The target is signal peptidase I from Pseudomonas.

Target sequence: MNKHARFMIRALPLTALMVAASLYVTTRYGVGIDPQKNTCLDWRVFIIDKHNTSVERDGIYAFKSTQMEPYFRNGTVIIKYVRGVTGDRVTVNTDQISINGAVRGQGLLLADKLGMPTTRYVRDEIVPLDKFWFMGTSSDSFDSRYWGYVGQSEVIGKAYPIW

Starting nanobody, numbered sequentially along its chain: QVQLQESGGGLVQPGGSLRLSCAASGFTFSDYNTGWFRQAPGKEREFVAASSRGGVSTNYADSVKGRFTISTDNAKNTVYLQMNSLNSGDTAVYYCAADDHSDPIRPVPSFYDYWGQGTQVTVSS

Predicted structure:
Amino acid sequence: MNKHARFMIRALPLTALMVAASLYVTTRYGVGIDPQKNTCLDWRVFIIDKHNTSVERDGIYAFKSTQMEPYFRNGTVIIKYVRGVTGDRVTVNTDQISINGAVRGQGLLLADKLGMPTTRYVRDEIVPLDKFWFMGTSSDSFDSRYWGYVGQSEVIGKAYPIW
Amino acid sequence: QVQLQESGGGLVQPGGSLRLSCAASGFTFSDYNTGWFRQAPGKEREFVAASSRGGVSTNYADSVKGRFTISTDNAKNTVYLQMNSLNSGDTAVYYCAADDHSDPIRPVPSFYDYWGQGTQVTVSS
Repeated sequence: MNKHARFMIRALPLTALMVAASLYVTTRYGVGIDPQKNTCLDWRVFIIDKHNTSVERDGIYAFKSTQMEPYFRNGTVIIKYVRGVTGDRVTVNTDQISINGAVRGQGLLLADKLGMPTTRYVRDEIVPLDKFWFMGTSSDSFDSRYWGYVGQSEVIGKAYPIW
Repeated sequence: QVQLQESGGGLVQPGGSLRLSCAASGFTFSDYNTGWFRQAPGKEREFVAASSRGGVSTNYADSVKGRFTISTDNAKNTVYLQMNSLNSGDTAVYYCAADDHSDPIRPVPSFYDYWGQGTQVTVSS
């Protein structure tokens, strides 16, 4: 074989490998960005592993909103901590939100903006099967304390902070 | 203190275009979520368009999608609403709004902390 044919034969596998790797990366991973200075999480940029939907307590996950209009359009990607998983005890009172007795958030500051008394959101219950309780870290986080559980089918994947 | 001032309203024929401006003082729009709302006489204030801080995401009411565009000029500390293909249903007072909440809650007026005085847009044949 001449040197041009030898080069072509060696280049085809490398090109195919790079195409396959690119397809794998673009289908498996996504990027989530929070450009806000007062973030709901400690980070602004996330890599989302769409193949990791096995939700664990205290992990960061992305989900697609459903039936949260007018607050979020359907299909809006939201990234928050999961603080409650199936079987956990969730307690919400006017002062704090607890998971299995551990305080994870404080206050119902958005109740007035939602036009509801704080008693509307008070609950003490067990997280249902394949449901998850999502929370941000800020005191004004709009999270499960107001809109309840997210189901497994809505979960996009685990989010990994990079910035 | 934070102030928002709308301008650019007026009378326009159907199918025409207007560009509304909202100038801010007392804060920087790049640090705030922004939105536009409108209120026709005898009707409730309705959502028109919103932008997250930094312009990363935008949201539009179905009635204006494809016709209206929200944008920001950080150098002028001004938010714009470009309105194309106007019809009589777009006649209203248009309000600029802003908030610094950690979540981008867009189509609900009660979540916006700062409001302008409004500018009238009238579409008539």

All structures and binding outcomes described here were predicted by a model, and none was measured experimentally.

The first variant carried D31T and F111D. The binder's Asp31, in CDR1, rested against target Lys37, while Phe111, in CDR3, lay on target Leu110, Lys113 and Leu114. The variant ranked worse than the starting design, which remained the running best. The model could not place it reliably, perhaps because a carboxylate suits a leucine patch poorly.

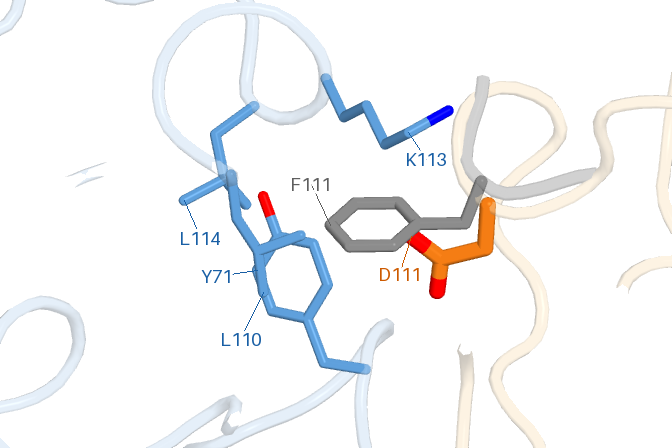
F111D overlaid on the earlier pose, with the old side chain gray, the new one orange, and target Leu110, Lys113 and Leu114 blue. Throughout, dashed lines are the polar contacts of just the one model drawn; the description keeps to bonds found in a majority of the models.

Next came V56I in CDR2 and H101N in CDR3. Binder Val56 had touched target Pro35, and His101 had leaned on target Lys113. The pair was computed to be favorable and was carried forward. Asn101 hydrogen-bonded to Lys113, while Ile56 grazed target Ile33 and Arg44. Binder Arg53 and Asn59 lost their packing against target Gln36 and Arg73, respectively. The new hydrogen bond may explain the gain, though neither substitution was tested alone.

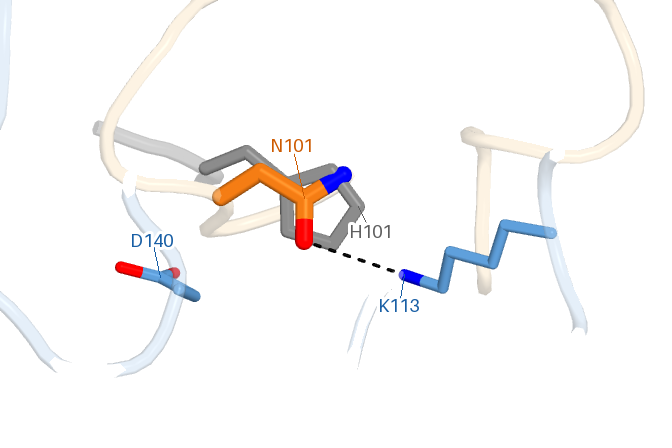
H101N beside target Lys113 and Asp140.

S57Y and P104G altered two marginal contacts: binder Ser57 brushed target Pro35, and Pro104 brushed target Pro35 and Gln36. This variant ranked far worse than the running best and was dropped. No dependable complex emerged. Such light contacts hardly explain the loss, but exchanging rigid proline for flexible glycine may have loosened CDR3.

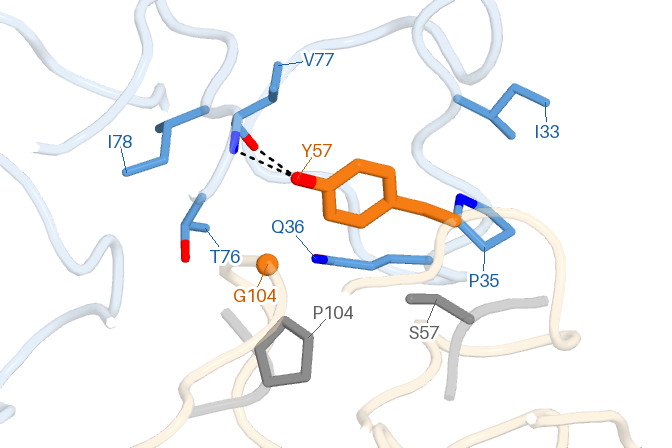
S57Y and P104G near target Ile33, Pro35 and Gln36.

R53V was paired with F111G. Binder Arg53 lay against target Lys37 despite their shared positive charge, and Phe111 covered the target's leucine patch. The result was a much poorer predicted binder, with no trustworthy placement. Glycine has no side chain to cover the leucines, which plausibly outweighed any relief of charge repulsion.

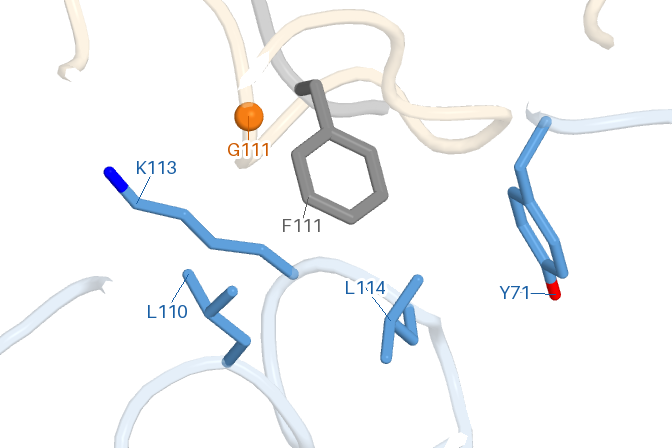
F111G facing target Leu110, Lys113 and Leu114.

Another variant combined S52F and D103N. Binder Ser52 touched target Pro35. Binder Asp103 formed a salt bridge with target Lys80 and hydrogen-bonded to target Gln36 and the Phe142 backbone. By the model, this variant was far less likely to bind, and its position was uncertain. Asparagine keeps the shape of aspartate without the charge, so the salt bridge may have mattered, although crowding by Phe52 could also have contributed.

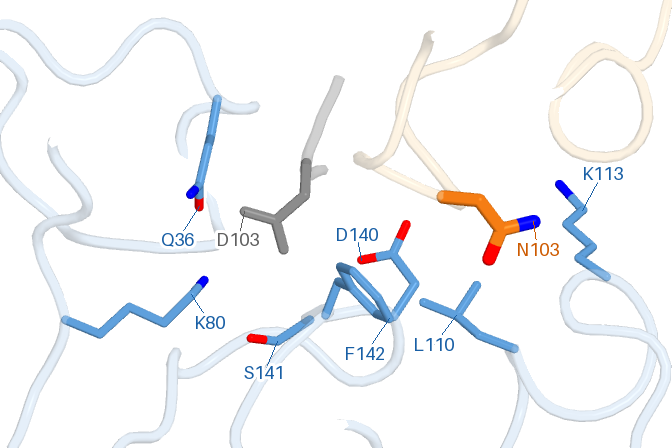
D103N overlaid on the earlier pose, among target Gln36, Lys80 and Phe142.

P107F and V108W put aromatic rings into CDR3, where Pro107 skimmed target Pro70 and Tyr71 and Val108 sat against both. The variant ranked worse and yielded no reliable pose. Two large neighboring rings may have been more than this surface could accommodate.

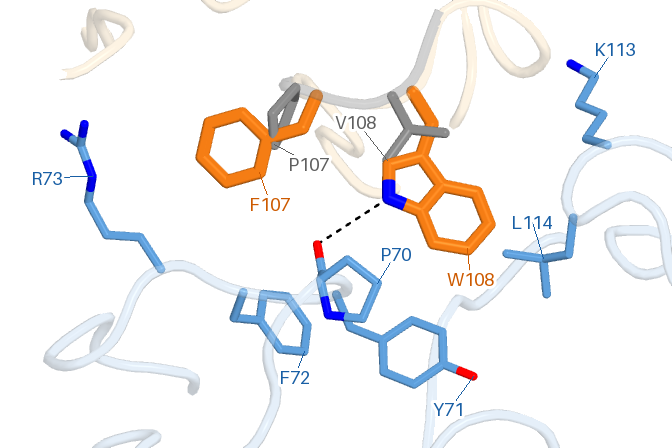
P107F and V108W by target Pro70, Tyr71 and Phe72.

R53Y and D103I replaced the binder's arginine beside target Lys37 and its aspartate paired with target Lys80. Together they were computed to be strongly unfavorable, and the model settled on no clear arrangement. Isoleucine's side chain offers neither charge nor hydrogen bonds, so it probably left the aspartate's polar partners unsatisfied.

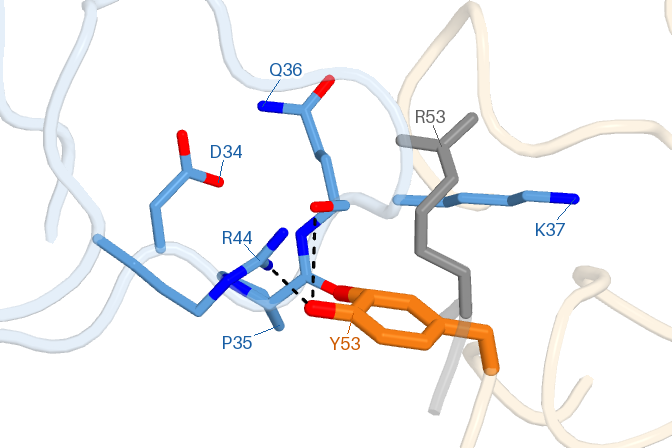
R53Y near target Pro35, Gln36 and Lys37.

D100K came with S102D. Binder Asp100 made glancing contact with target Lys37 and Asp140, while Ser102 hydrogen-bonded to target Ser138 and Asp140. The variant ranked far worse and could not be docked with confidence. Repulsion is a reasonable inference, since the substitutions would bring a lysine near Lys37 and an aspartate near Asp140.

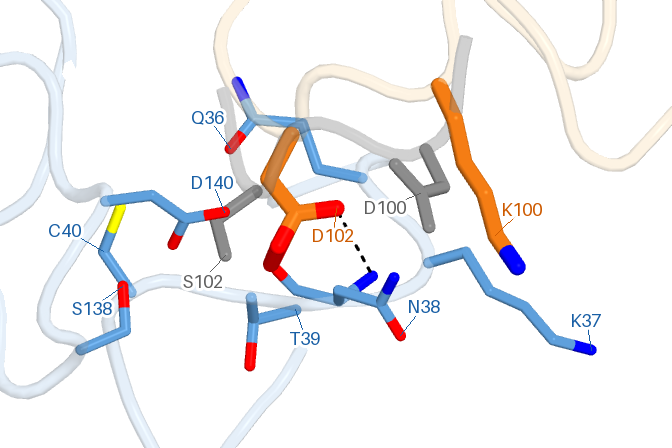
D100K and S102D with target Lys37, Ser138 and Asp140.

D100R and F111H changed the same lightly engaged binder aspartate and the ring lying on target Leu110 and Leu114. Predicted binding was much poorer, and the geometry was unresolved. Arginine may have been repelled by target Lys37, and histidine, though aromatic, is a more polar partner for leucines than phenylalanine.

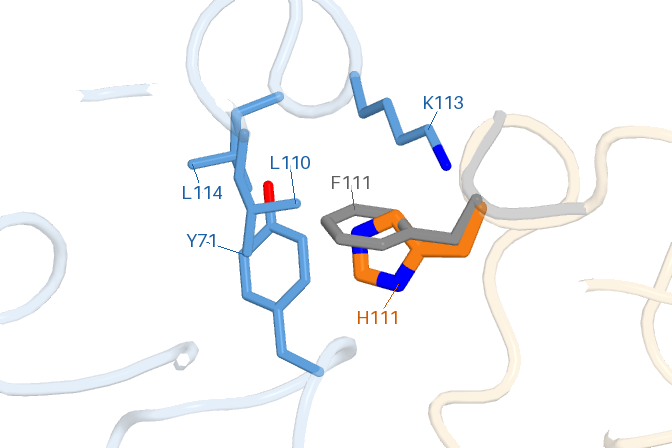
F111H overlaid on the earlier pose, against target Leu110, Lys113 and Leu114.

S102F and D113W exchanged two polar binder residues for aromatic ones. Ser102 had bonded to target Ser138 and Asp140, and Asp113 had formed a salt bridge with target Lys113. The model found this variant far less likely to bind and gave it no firm pose. Neither ring could reproduce the original side chain's polar bonds, a likely source of the loss.

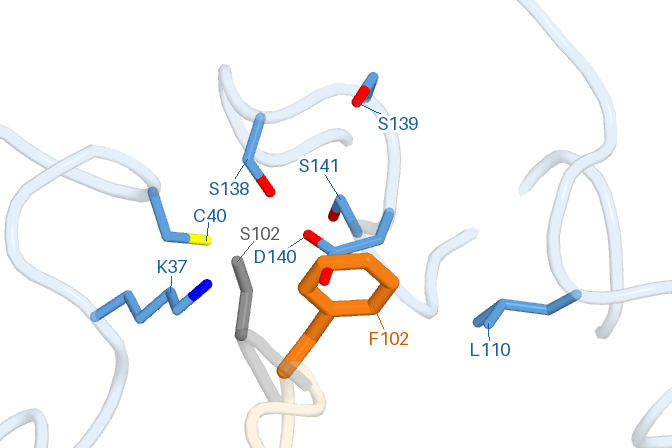
S102F overlaid on the earlier pose, near target Ser138 and Asp140.

D100E lengthened the binder's acid near target Lys37 and Asp140, while V108F enlarged the residue resting on target Pro70 and Tyr71. The combination was computed to be highly unfavorable, with no credible complex. As with V108W, a ring at position 108 may have been too bulky, but in both cases a second substitution clouded the reading.

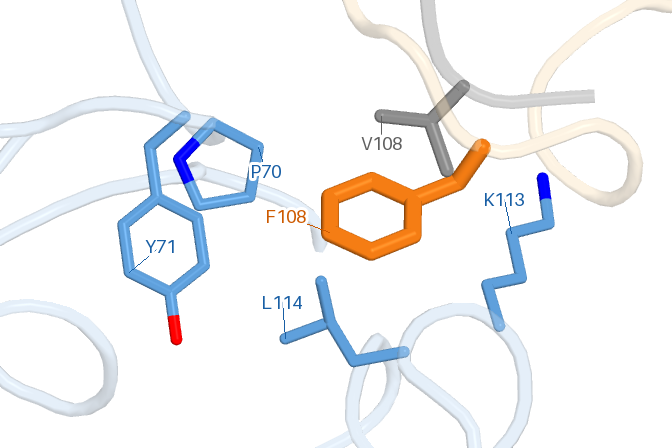
V108F beside target Pro70 and Tyr71.

R53K and D113H involved the binder's contacts with two target lysines: Arg53 lay on Lys37, and Asp113 paired with Lys113. The variant ranked far worse, and its contacts could not be assigned. Position 53 kept its charge, so suspicion fell on the lost salt bridge, although arginine's shape may also have mattered.

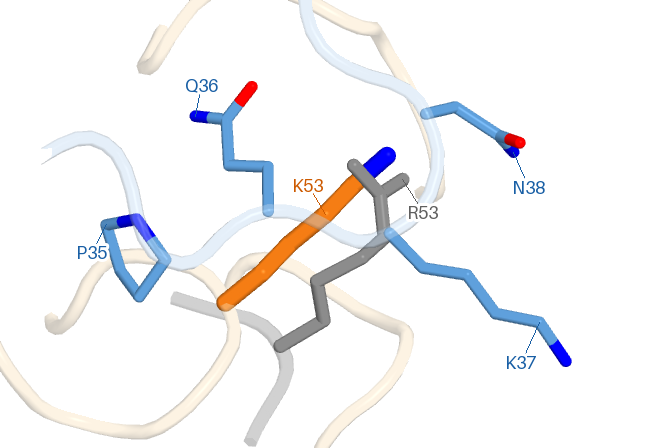
R53K near target Pro35, Gln36 and Lys37.

S52D and F111L changed the binder's serine against target Pro35 and its phenylalanine on the target's leucine patch. This was a far poorer predicted binder, lacking a convincing pose. Leucine is hydrophobic but may not replace a broad, flat ring, and a charge pressed against proline could have been costly too.

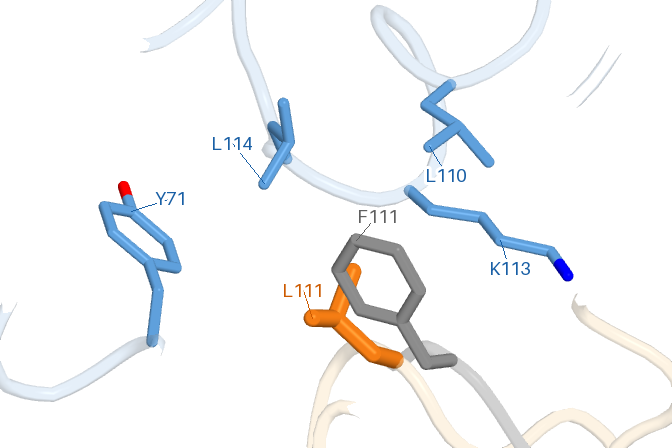
F111L facing target Leu110, Lys113 and Leu114.

S57Y was then paired with R106F. Binder Ser57 only grazed target Pro35, and Arg106 had no consistent partner on the target. The variant ranked far better and became the running best. Tyr57 lay against Pro35 and hydrogen-bonded to the backbone of target Ile33, while binder Ser52 lost its contact with Pro35. Phe106 made no steady contact either.

Tyrosine's ring and hydroxyl offer a plausible explanation, though an indirect effect of R106F cannot be excluded. Since S57Y had also accompanied P104G, that earlier loss probably reflected the glycine.

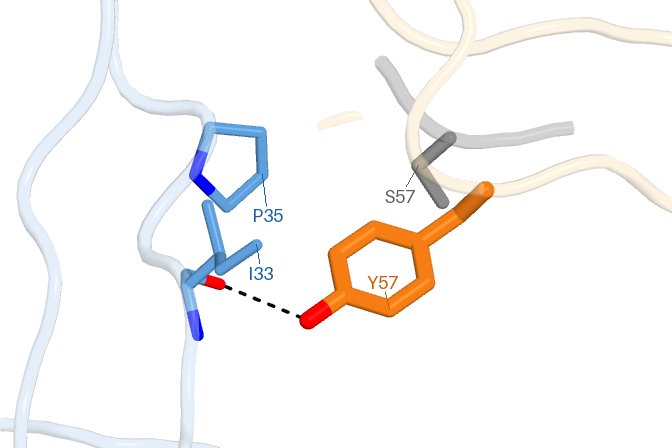
S57Y with target Ile33 and Pro35.

On this background came I105T and S110K. Binder Ile105 nestled against target Tyr71 and Phe142, and Ser110 hydrogen-bonded to the backbone of target Lys113. The pair was computed to be strongly unfavorable and left the pose in doubt. Threonine may have been too polar for the aromatic surface, while the new lysine would have approached the like-charged Lys113.

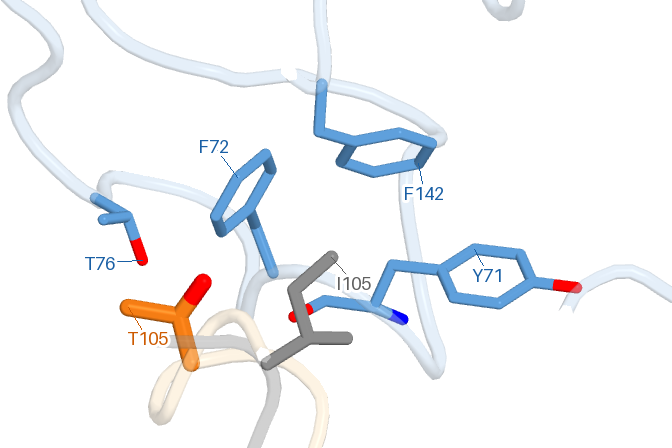
I105T overlaid on the earlier pose, near target Tyr71, Phe72 and Phe142.

S102K and S110A replaced two binder serines, the first bonded to target Ser138 and Asp140 and the second to the target's Lys113 backbone. By the model, binding became much less likely, and no arrangement was well supported. Lysine might seem a natural partner for Asp140, but any attraction apparently failed to offset its length and the loss of both hydroxyls.

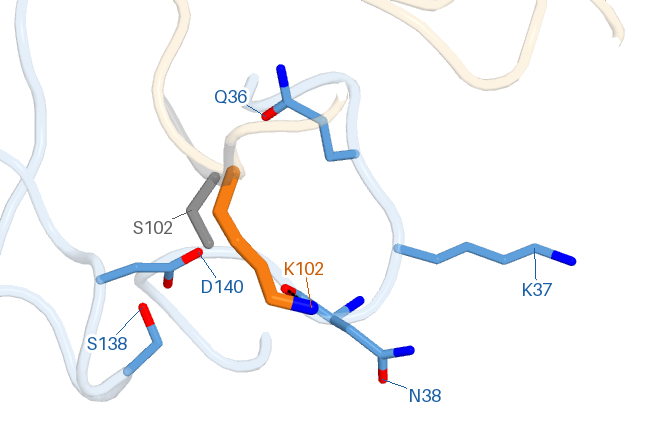
S102K near target Lys37, Ser138 and Asp140.

S102Y and F111W enlarged two binder side chains. Ser102 touched target Gln36 in addition to making its hydrogen bonds, and Phe111 now reached target Tyr71 as well as the leucine patch. The variant ranked far worse, without a reliable placement. Both sites may have been too snug for larger residues.

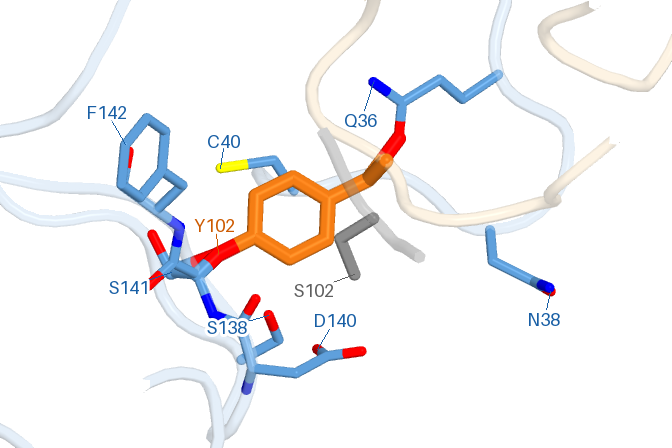
S102Y among target Gln36, Ser138 and Asp140.

I105L and P107L introduced two leucines into CDR3, where Ile105 had contacted target Tyr71 and Phe142, and Pro107 target Pro70. The variant was a better predicted binder and was kept. Leu107 spread across target Pro70, Tyr71, Phe72 and Arg73 and made a backbone-to-backbone hydrogen bond with Tyr71. Leu105 merely brushed Phe72 and binder Phe111 lost Tyr71, but binder Phe106 now settled against target Phe72 and Phe142. Unlike proline, leucine has a backbone NH to donate, which may have helped the loop repack.

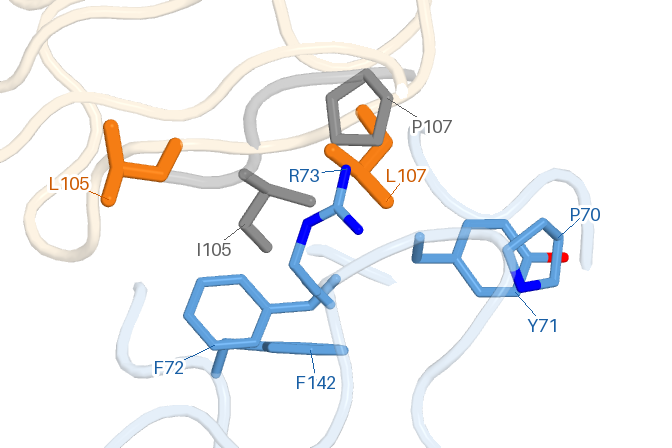
I105L and P107L with target Pro70, Tyr71, Phe72, Arg73 and Phe142.

The overall best design carried V56I, S57Y, H101N, I105L, R106F and P107L. It ranked far better than the start, and its interface was predicted with confidence.

Final sequence: QVQLQESGGGLVQPGGSLRLSCAASGFTFSDYNTGWFRQAPGKEREFVAASSRGGIYTNYADSVKGRFTISTDNAKNTVYLQMNSLNSGDTAVYYCAADDNSDPLFLVPSFYDYWGQGTQVTVSS

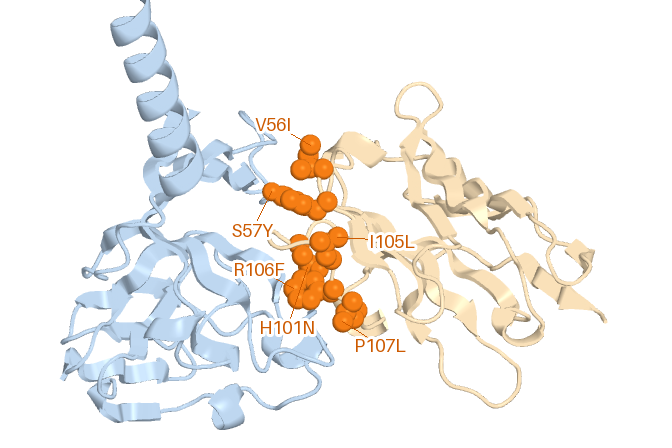
The final complex, with the target pale blue, the binder pale orange and side chains that differ from the start as orange spheres.

The predictions favor a binder whose CDR3 combines short polar side chains with hydrophobic ones. The polar part calls for a small hydroxyl at 102 for target Ser138 and Asp140, and aspartates at 100, 103 and 113 for target Lys37, Lys80 and Lys113, respectively. Binder Asn101 and Ser110 add hydrogen bonds to target Lys113.

For the hydrophobic part, the model prefers phenylalanine at 111 over target Leu110 and Leu114, a compact valine at 108, leucine at 107 along target Pro70 to Arg73, and phenylalanine at 106 against target Phe72 and Phe142. In CDR2, Ile56 and Tyr57 cover the area around target Ile33 and Pro35, and Arg53 bonds to the Pro35 backbone. Binder Asn59, Tyr60 and Asp62 engage target Arg73, though they were never varied.

The predictions argue against bulk or charge at binder position 102, removing the acids, replacing Phe111, large rings at 108 and glycine at 104. Because substitutions always came in pairs, these preferences are inferences, best supported at 102 and 111, where several different replacements all accompanied poorer predicted binding.